A glutamine at the end of a helix stands out on this target, a bacterial BFN domain-containing protein, because the binder approaches it from a strand, a loop and a helix at once. Nearby lie an exposed strand edge and a patch of hydrophobic side chains. Both the structures and the changes in binding described here come from a computer model, with nothing measured.

Target: MREMTIESVRLSLTNYQRVVILREKGTDRYLPIWIGPAEADAIAVRLQDVAVARPLTHDLLRNILDELGARVVYIVVNDLANDTFYARIVLEFNGRTLEIDSRPSDAIALAVRAEVPIFAEESVLDQAGVTLDEEPETEPAQAASEPVTPERTKPVDPQELEKLGAFKEFIEGLDLDDFDERRKS

Starting minibinder: GREVFIEFGPAESEGSRSSSRVIVRVDRAPRSDMSPEEILRAAAEELRSIGMSPERIRRVLEQVAEALQ

In silico complex, binder last:
Amino acid sequence: MREMTIESVRLSLTNYQRVVILREKGTDRYLPIWIGPAEADAIAVRLQDVAVARPLTHDLLRNILDELGARVVYIVVNDLANDTFYARIVLEFNGRTLEIDSRPSDAIALAVRAEVPIFAEESVLDQAGVTLDEEPETEPAQAASEPVTPERTKPVDPQELEKLGAFKEFIEGLDLDDFDERRKS
Amino acid sequence: GREVFIEFGPAESEGSRSSSRVIVRVDRAPRSDMSPEEILRAAAEELRSIGMSPERIRRVLEQVAEALQ
Repeated sequence: MREMTIESVRLSLTNYQRVVILREKGTDRYLPIWIGPAEADAIAVRLQDVAVARPLTHDLLRNILDELGARVVYIVVNDLANDTFYARIVLEFNGRTLEIDSRPSDAIALAVRAEVPIFAEESVLDQAGVTLDEEPETEPAQAASEPVTPERTKPVDPQELEKLGAFKEFIEGLDLDDFDERRKS
Repeated sequence: GREVFIEFGPAESEGSRSSSRVIVRVDRAPRSDMSPEEILRAAAEELRSIGMSPERIRRVLEQVAEALQ
């Protein structure tokens, strides 16, 4: 099996798909896995080091394992069958090794909390691994993907300023303070 | 239409900035006809659901808005 790192969790705003992207250590081979929104959030919370007021589901899972005296050792994305990825959570309990079947999304969310290695079997990487050398196939890398440089010497277009101002007003009009009330549930 | 992504990577220790990334690319998504305001609202909801502070959310939304230009 090959050790993996989490490259990113990608959230599409337009079609709501969530993908965790794992990278094989020492290579440019990636393993993209479609995951559910709750599990994507659980992973993203840990990647972004977001402070939460109450334990999320995967924090609760870790707490239960700790109270029972079960230690997470590692997880592995061990199989791909019928377009479904499978994982195992490897535990140590009372001197025994236990392997628990899991969705990859849940196993990964637990692994980031327990701070343990993530693996993928070579057969999974051979079937579903990709080299992401990311050429923009629908559009050449052009002005739309170009980074905005801070050292522009040209005058700013007044119409672009007006558009930016409208977005700023829209953003400032969002009631972001309402979010704190929802975390208390 | 456009497909807009937010990527969450591991936190960077350098610069003290959020490691959140926004990628804007043209896609062959025949049902993606969301307005810029709908995209910003969807982004705000996603960032809120993971518990980001309002200040961090505003900064990411500004990046989304720039990408939508």

That glutamine is the target's Gln48. The binder's first strand pairs with target residues Val9 to Leu13, while its two helices reach the target's Asp41, Phe167 and Phe170. Each mutant is compared with the parent sequence, meaning the best design so far.

What does Arg21Lys + Glu46Asp do to the binder?

Predicted binding is reduced, and the parent sequence stays. In the second strand, Arg21 grazes the target's Glu7 and Ser8, whereas lysine grazes its Gln48. In the first helix, Asp46 keeps the glutamate's contact with target Leu11 and salt bridge to target Arg18, and no longer sits close to the like charge of target Asp41. These contacts do not explain the loss.

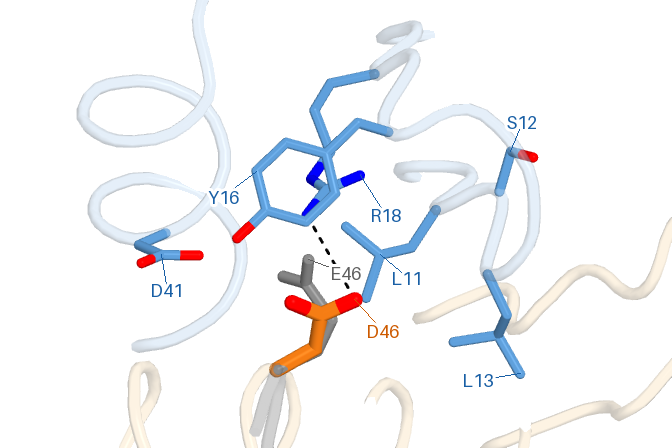
Glu46Asp near the target's Leu11, Arg18 and Asp41, with the old side chain gray, the new one orange and target residues blue. Each close-up shows one of several predicted models, with close polar atoms joined by dashes; the text follows the consensus of the predictions, so the two can differ.

How does Glu7Asp + Ser49Arg fare?

The model predicts a gain, and this mutant becomes the parent sequence. In the first strand, the shorter Asp7 keeps the salt bridge to target Arg10 and also rests against target Ser8. In the first helix, Ser49 hydrogen-bonds to target Asp41, and arginine replaces that bond with a salt bridge, though it comes near the positive target Arg18. Charge pairing may outweigh that repulsion, but either edit could be responsible.

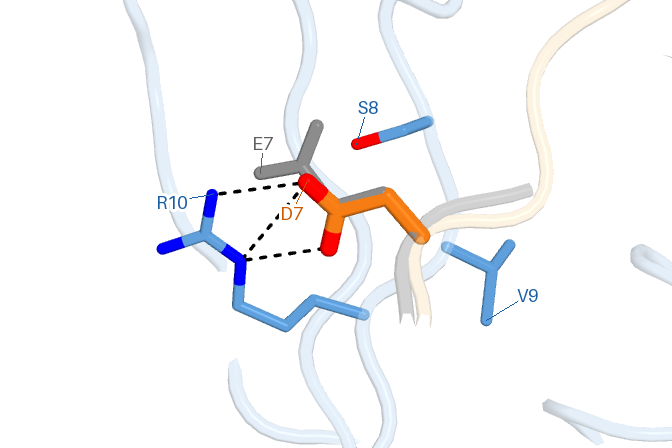
Glu7Asp beside the target's Ser8, Val9 and Arg10.

What happens with Glu66Arg?

Predicted binding is essentially unchanged, so the edit is not kept. Glu66, in the second helix, has no consistent contact with the target, while arginine lies against target Leu164. Its long aliphatic stem can cover a leucine, but the extra contact appears to be worth little here.

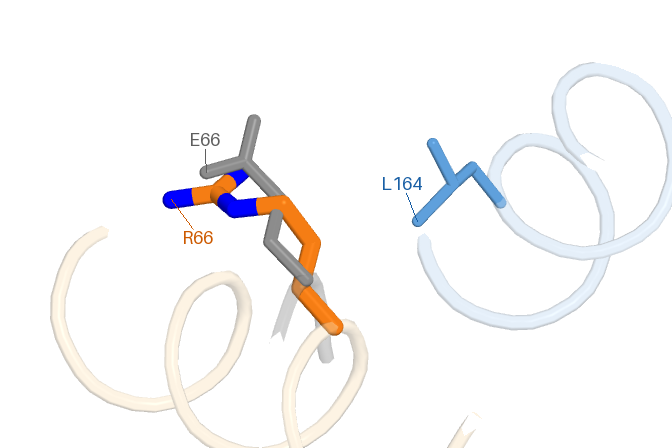
Glu66Arg and the target's Leu164.

What is the effect of Leu40Phe + Arg56Glu?

The predicted effect is negative, and the pair is dropped. Leu40, in the first helix, nestles against the target's Phe167 and Phe170, and Arg56, in the second, hydrogen-bonds to its Gln48. Neither replacement holds a contact. The binder repositions, bringing its Pro10 against target Leu47. The rigid ring may fit poorly where leucine sits, and glutamate cannot donate hydrogen bonds as arginine does, so both edits are plausible causes.

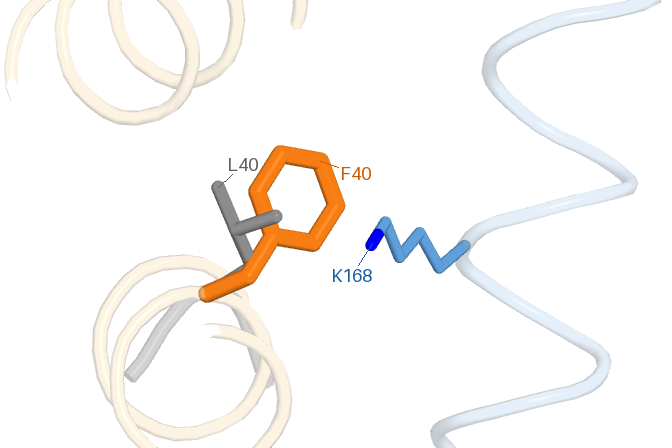
Leu40Phe near the target's Lys168, with the old binder overlaid on the new pose.

Where does Arg21Ser + Ala42Ile leave the design?

Predicted binding stays about level, and the parent sequence is retained. In this parent, Arg21 hydrogen-bonds to target Gln48 through its backbone, and serine also bonds to that residue. In the first helix, Ala42 only skims the target's Leu13 and Tyr16, while the larger isoleucine settles against Tyr16. The added hydrophobic contact brings no net benefit in this pairing.

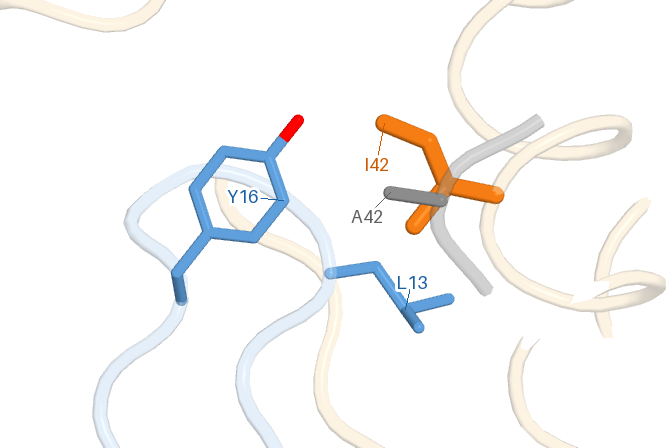
Ala42Ile beside the target's Leu13 and Tyr16.

What follows from Glu3Leu?

Predicted binding is sharply reduced, and the edit is discarded. Near the start of the first strand, both glutamate and leucine merely brush target Thr14, so this comparison offers no clear explanation. In the starting design, however, Glu3 hydrogen-bonds to the target's Ser12 and Asn15. A leucine side chain cannot do so, which suggests that this spot suits a polar group.

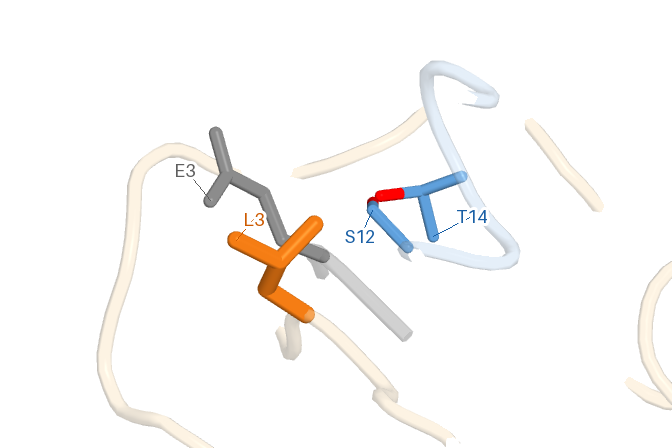
Glu3Leu near the target's Ser12 and Thr14.

How does the model respond to Gly9Leu?

The mutant is more likely to bind, by the model, and takes over as the parent sequence. Position 9 ends the first strand, and its backbone hydrogen bond to target Gln48 survives the edit. Leucine adds a side chain that leans on target Ser8. That contact may help, as may replacing a flexible glycine with a residue better suited to a strand.

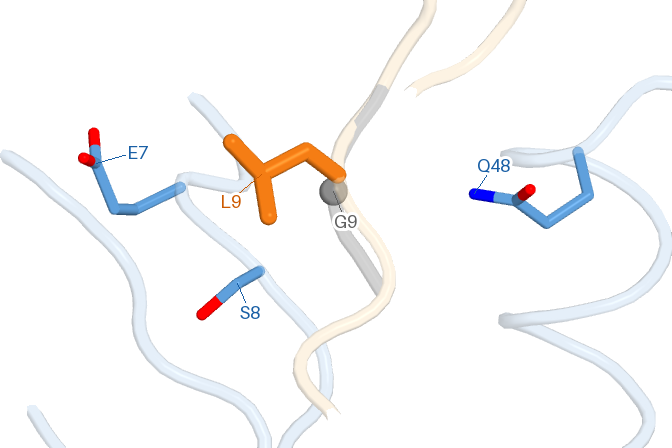
Gly9Leu among the target's Glu7, Ser8 and Gln48.

What comes of Glu46Asp + Leu68Tyr?

The result is a large predicted loss, and neither edit is kept. Asp46 again holds the target's Leu11 and Arg18 while avoiding its Asp41. At the end of the second helix, tyrosine contacts target Phe167 just as leucine does. Elsewhere, binder Ile39 loses target Leu13 and binder Ile50 loses target Asp41, hinting that the first helix sits less snugly. Both mutants containing Asp46 fare worse, but neither tests it alone.

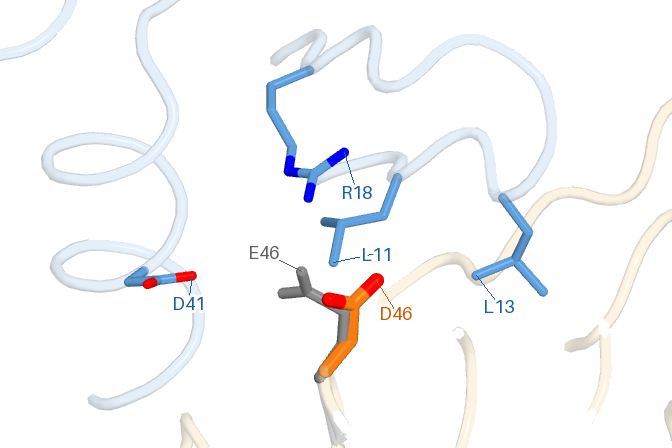
Glu46Asp with the target's Leu11, Leu13, Arg18 and Asp41.

What about Leu61Gln + Ala65Asp?

Predicted binding is reduced, leaving the parent sequence in place. These second-helix residues lie against the target's Ile171 and Phe167, respectively, and their replacements lose those contacts. The binder shifts, and its Pro36, Glu37 and Ile39 part from the target's Phe167, Phe170 and Leu13. An amide and a carboxylate are costly to strip of water, so they probably suit this oily surface poorly.

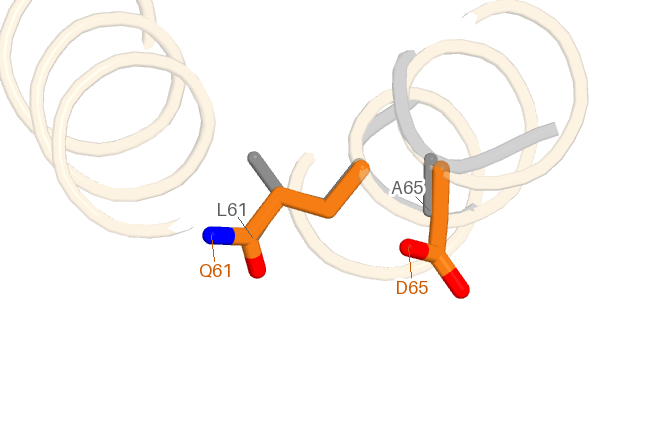
Leu61Gln and Ala65Asp, with the old binder overlaid on the new pose and no target residue near enough to draw.

How does Ser32Gly + Met52Val compare with its parent?

It is less likely to bind, by the model, and is set aside. Both edits fall in loops. Glycine gives up the light touch of Ser32 on target Thr14. Met52, between the helices, lies against target Gln48, whereas the shorter valine only grazes target Val50. Binder Met34 gains a contact with target Leu13, but binder Ile39 loses its own, and binder Glu3 loses its hydrogen bonds to the target's Ser12 and Asn15. Lost reach at position 52 and a looser loop at 32 could each contribute.

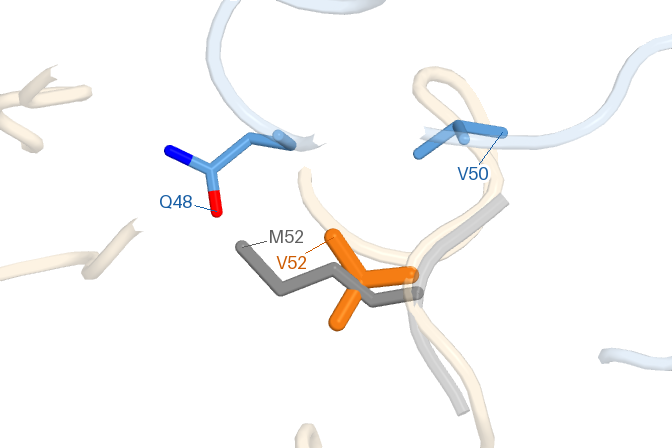
Met52Val near the target's Gln48 and Val50.

What does the model make of Ala11Gly + Arg58Val?

The predicted effect is roughly neutral, so the parent sequence stands. In the loop after the first strand, alanine and glycine both brush target Leu47. In the second helix, Arg58 has no lasting contact, and valine just reaches the target's Ile171 and Leu176. The binder moves, and its Glu62 meets target Phe167 as its Pro36 and Leu68 leave that ring, an exchange that may even out.

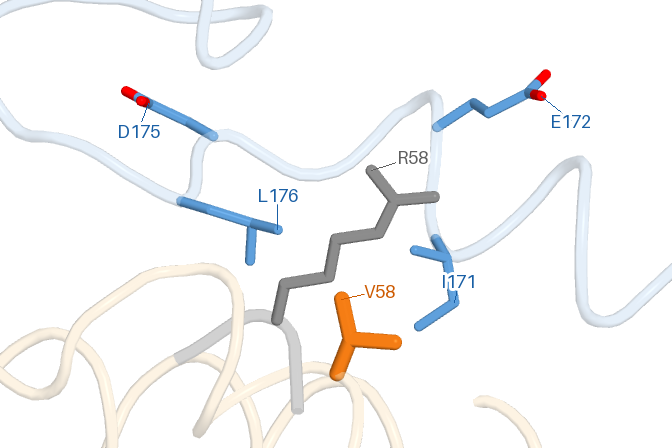
Arg58Val beside the target's Ile171, Glu172, Asp175 and Leu176.

What results from Pro10Leu + Leu40Val?

The predicted effect is strongly negative, and the mutant is dropped. In the loop, leucine makes fuller contact with target Leu47 than proline does, and binder Ser32 now meets target Thr14. Val40, however, loses the hold that Leu40 has on the target's Phe167, Phe170 and Ile171. Since phenylalanine also loses contact here, leucine's particular shape seems to matter, although removing the rigid proline may share the blame.

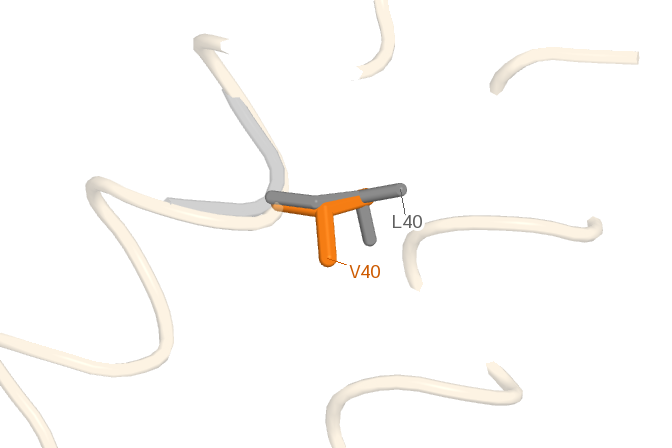
Leu40Val, with the old binder overlaid on the new pose and no target residue within drawing range.

How does Ile6Leu + Asp27Arg turn out?

Predicted binding is improved, making this the new parent sequence. In the first strand, Leu6 keeps isoleucine's backbone pairing with target Leu11 and its contact with target Leu13. Position 27, in the second strand, has no regular target contact with either charge. Binder Phe8 gains a contact with target Val9, while binder Leu68 leaves target Phe167. The paired strands may fit together better, but the contacts do not show which edit helps.

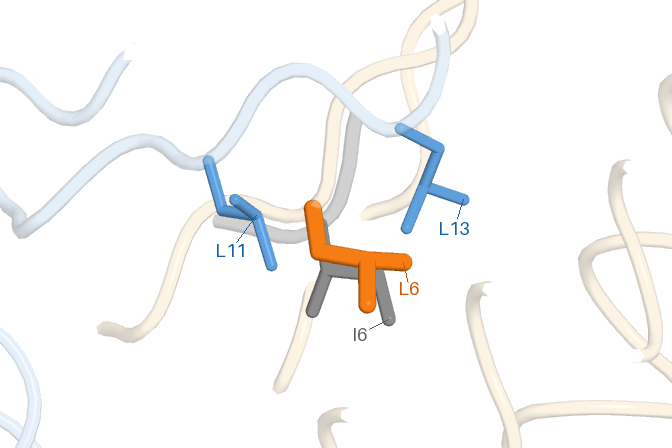
Ile6Leu against the target's Leu11 and Leu13.

What changes with Val4Ile + Ala11Val?

The model predicts a loss, and the edits are not carried forward. In the first strand, Ile4 pairs with and rests on target Leu13 as valine does. Val11 keeps alanine's backbone bond to target Leu47 and adds a contact with target Gln48, but binder Phe8 loses target Val9. Extra bulk at either end of the strand may disturb its fit.

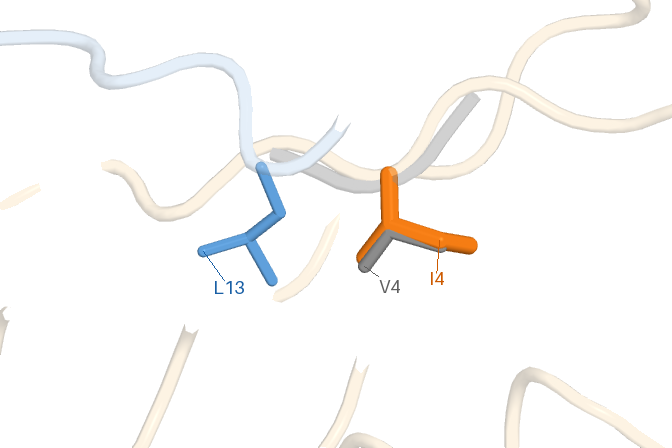
Val4Ile next to the target's Leu13.

What is the outcome of Leu47Val + Met52Thr?

This mutant is much less likely to bind, by the model, and is not kept. Binder position 47, in the first helix, makes no stable target contact either way, though valine is less favorable in helices and could affect the fold. Thr52, like valine before it, leaves target Gln48 and only skims target Val50. The binder shifts, and its Phe8 loses target Val9. Methionine's reach again looks useful, though it is never tested alone.

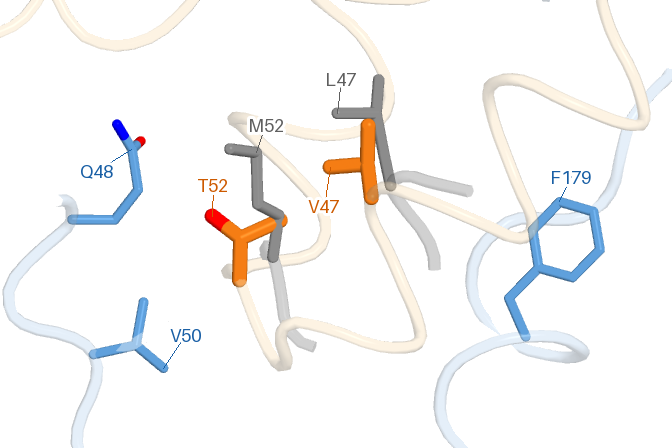
Met52Thr and Leu47Val with the target's Gln48, Val50 and Phe179.

The best design overall carries Ile6Leu + Glu7Asp + Gly9Leu + Asp27Arg + Ser49Arg. Its predicted binding is greatly improved over the start, and the model is confident in its interface.

Final minibinder: GREVFLDFLPAESEGSRSSSRVIVRVRRAPRSDMSPEEILRAAAEELRRIGMSPERIRRVLEQVAEALQ

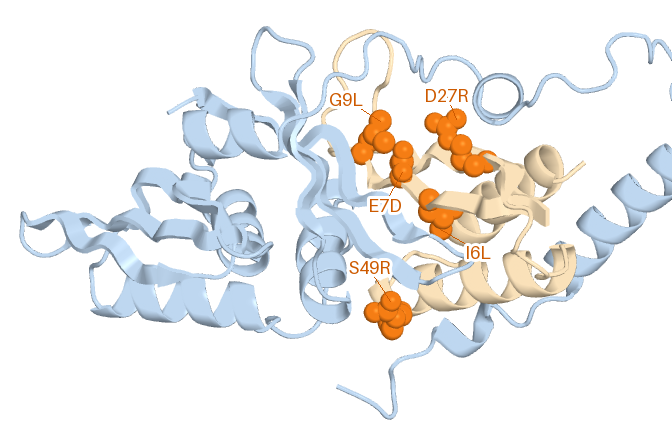
The final complex, with the target pale blue, the binder pale orange and the side chains that differ from the start as orange spheres.

The predictions favor a binder strand that pairs with the target's Val9, Leu11 and Leu13, using hydrophobic Val4, Leu6 and Phe8, with leucine over glycine at position 9. Polar partners complete the fit: binder Glu3 for target Ser12 and Asn15, Asp7 for target Arg10, Glu46 for target Arg18, and Arg49 for target Asp41. Around the target's Gln48, the favored design offers backbone hydrogen bonds, the long Met52 and the hydrogen-bonding Arg56. The target's Phe167, Phe170 and Ile171 appear to want well-fitted nonpolar side chains, supplied by binder Leu40, Leu61 and Ala65.

The clearest edit to avoid is leucine at binder position 3. On the evidence of paired edits, the predictions also disfavor polar residues at 61 and 65, a larger or smaller residue at 40, shorter ones at 46 and 52, and an acid at 56. Extra contacts at the rim, such as those with the target's Tyr16 or Leu164, bring no predicted gain in these mutants.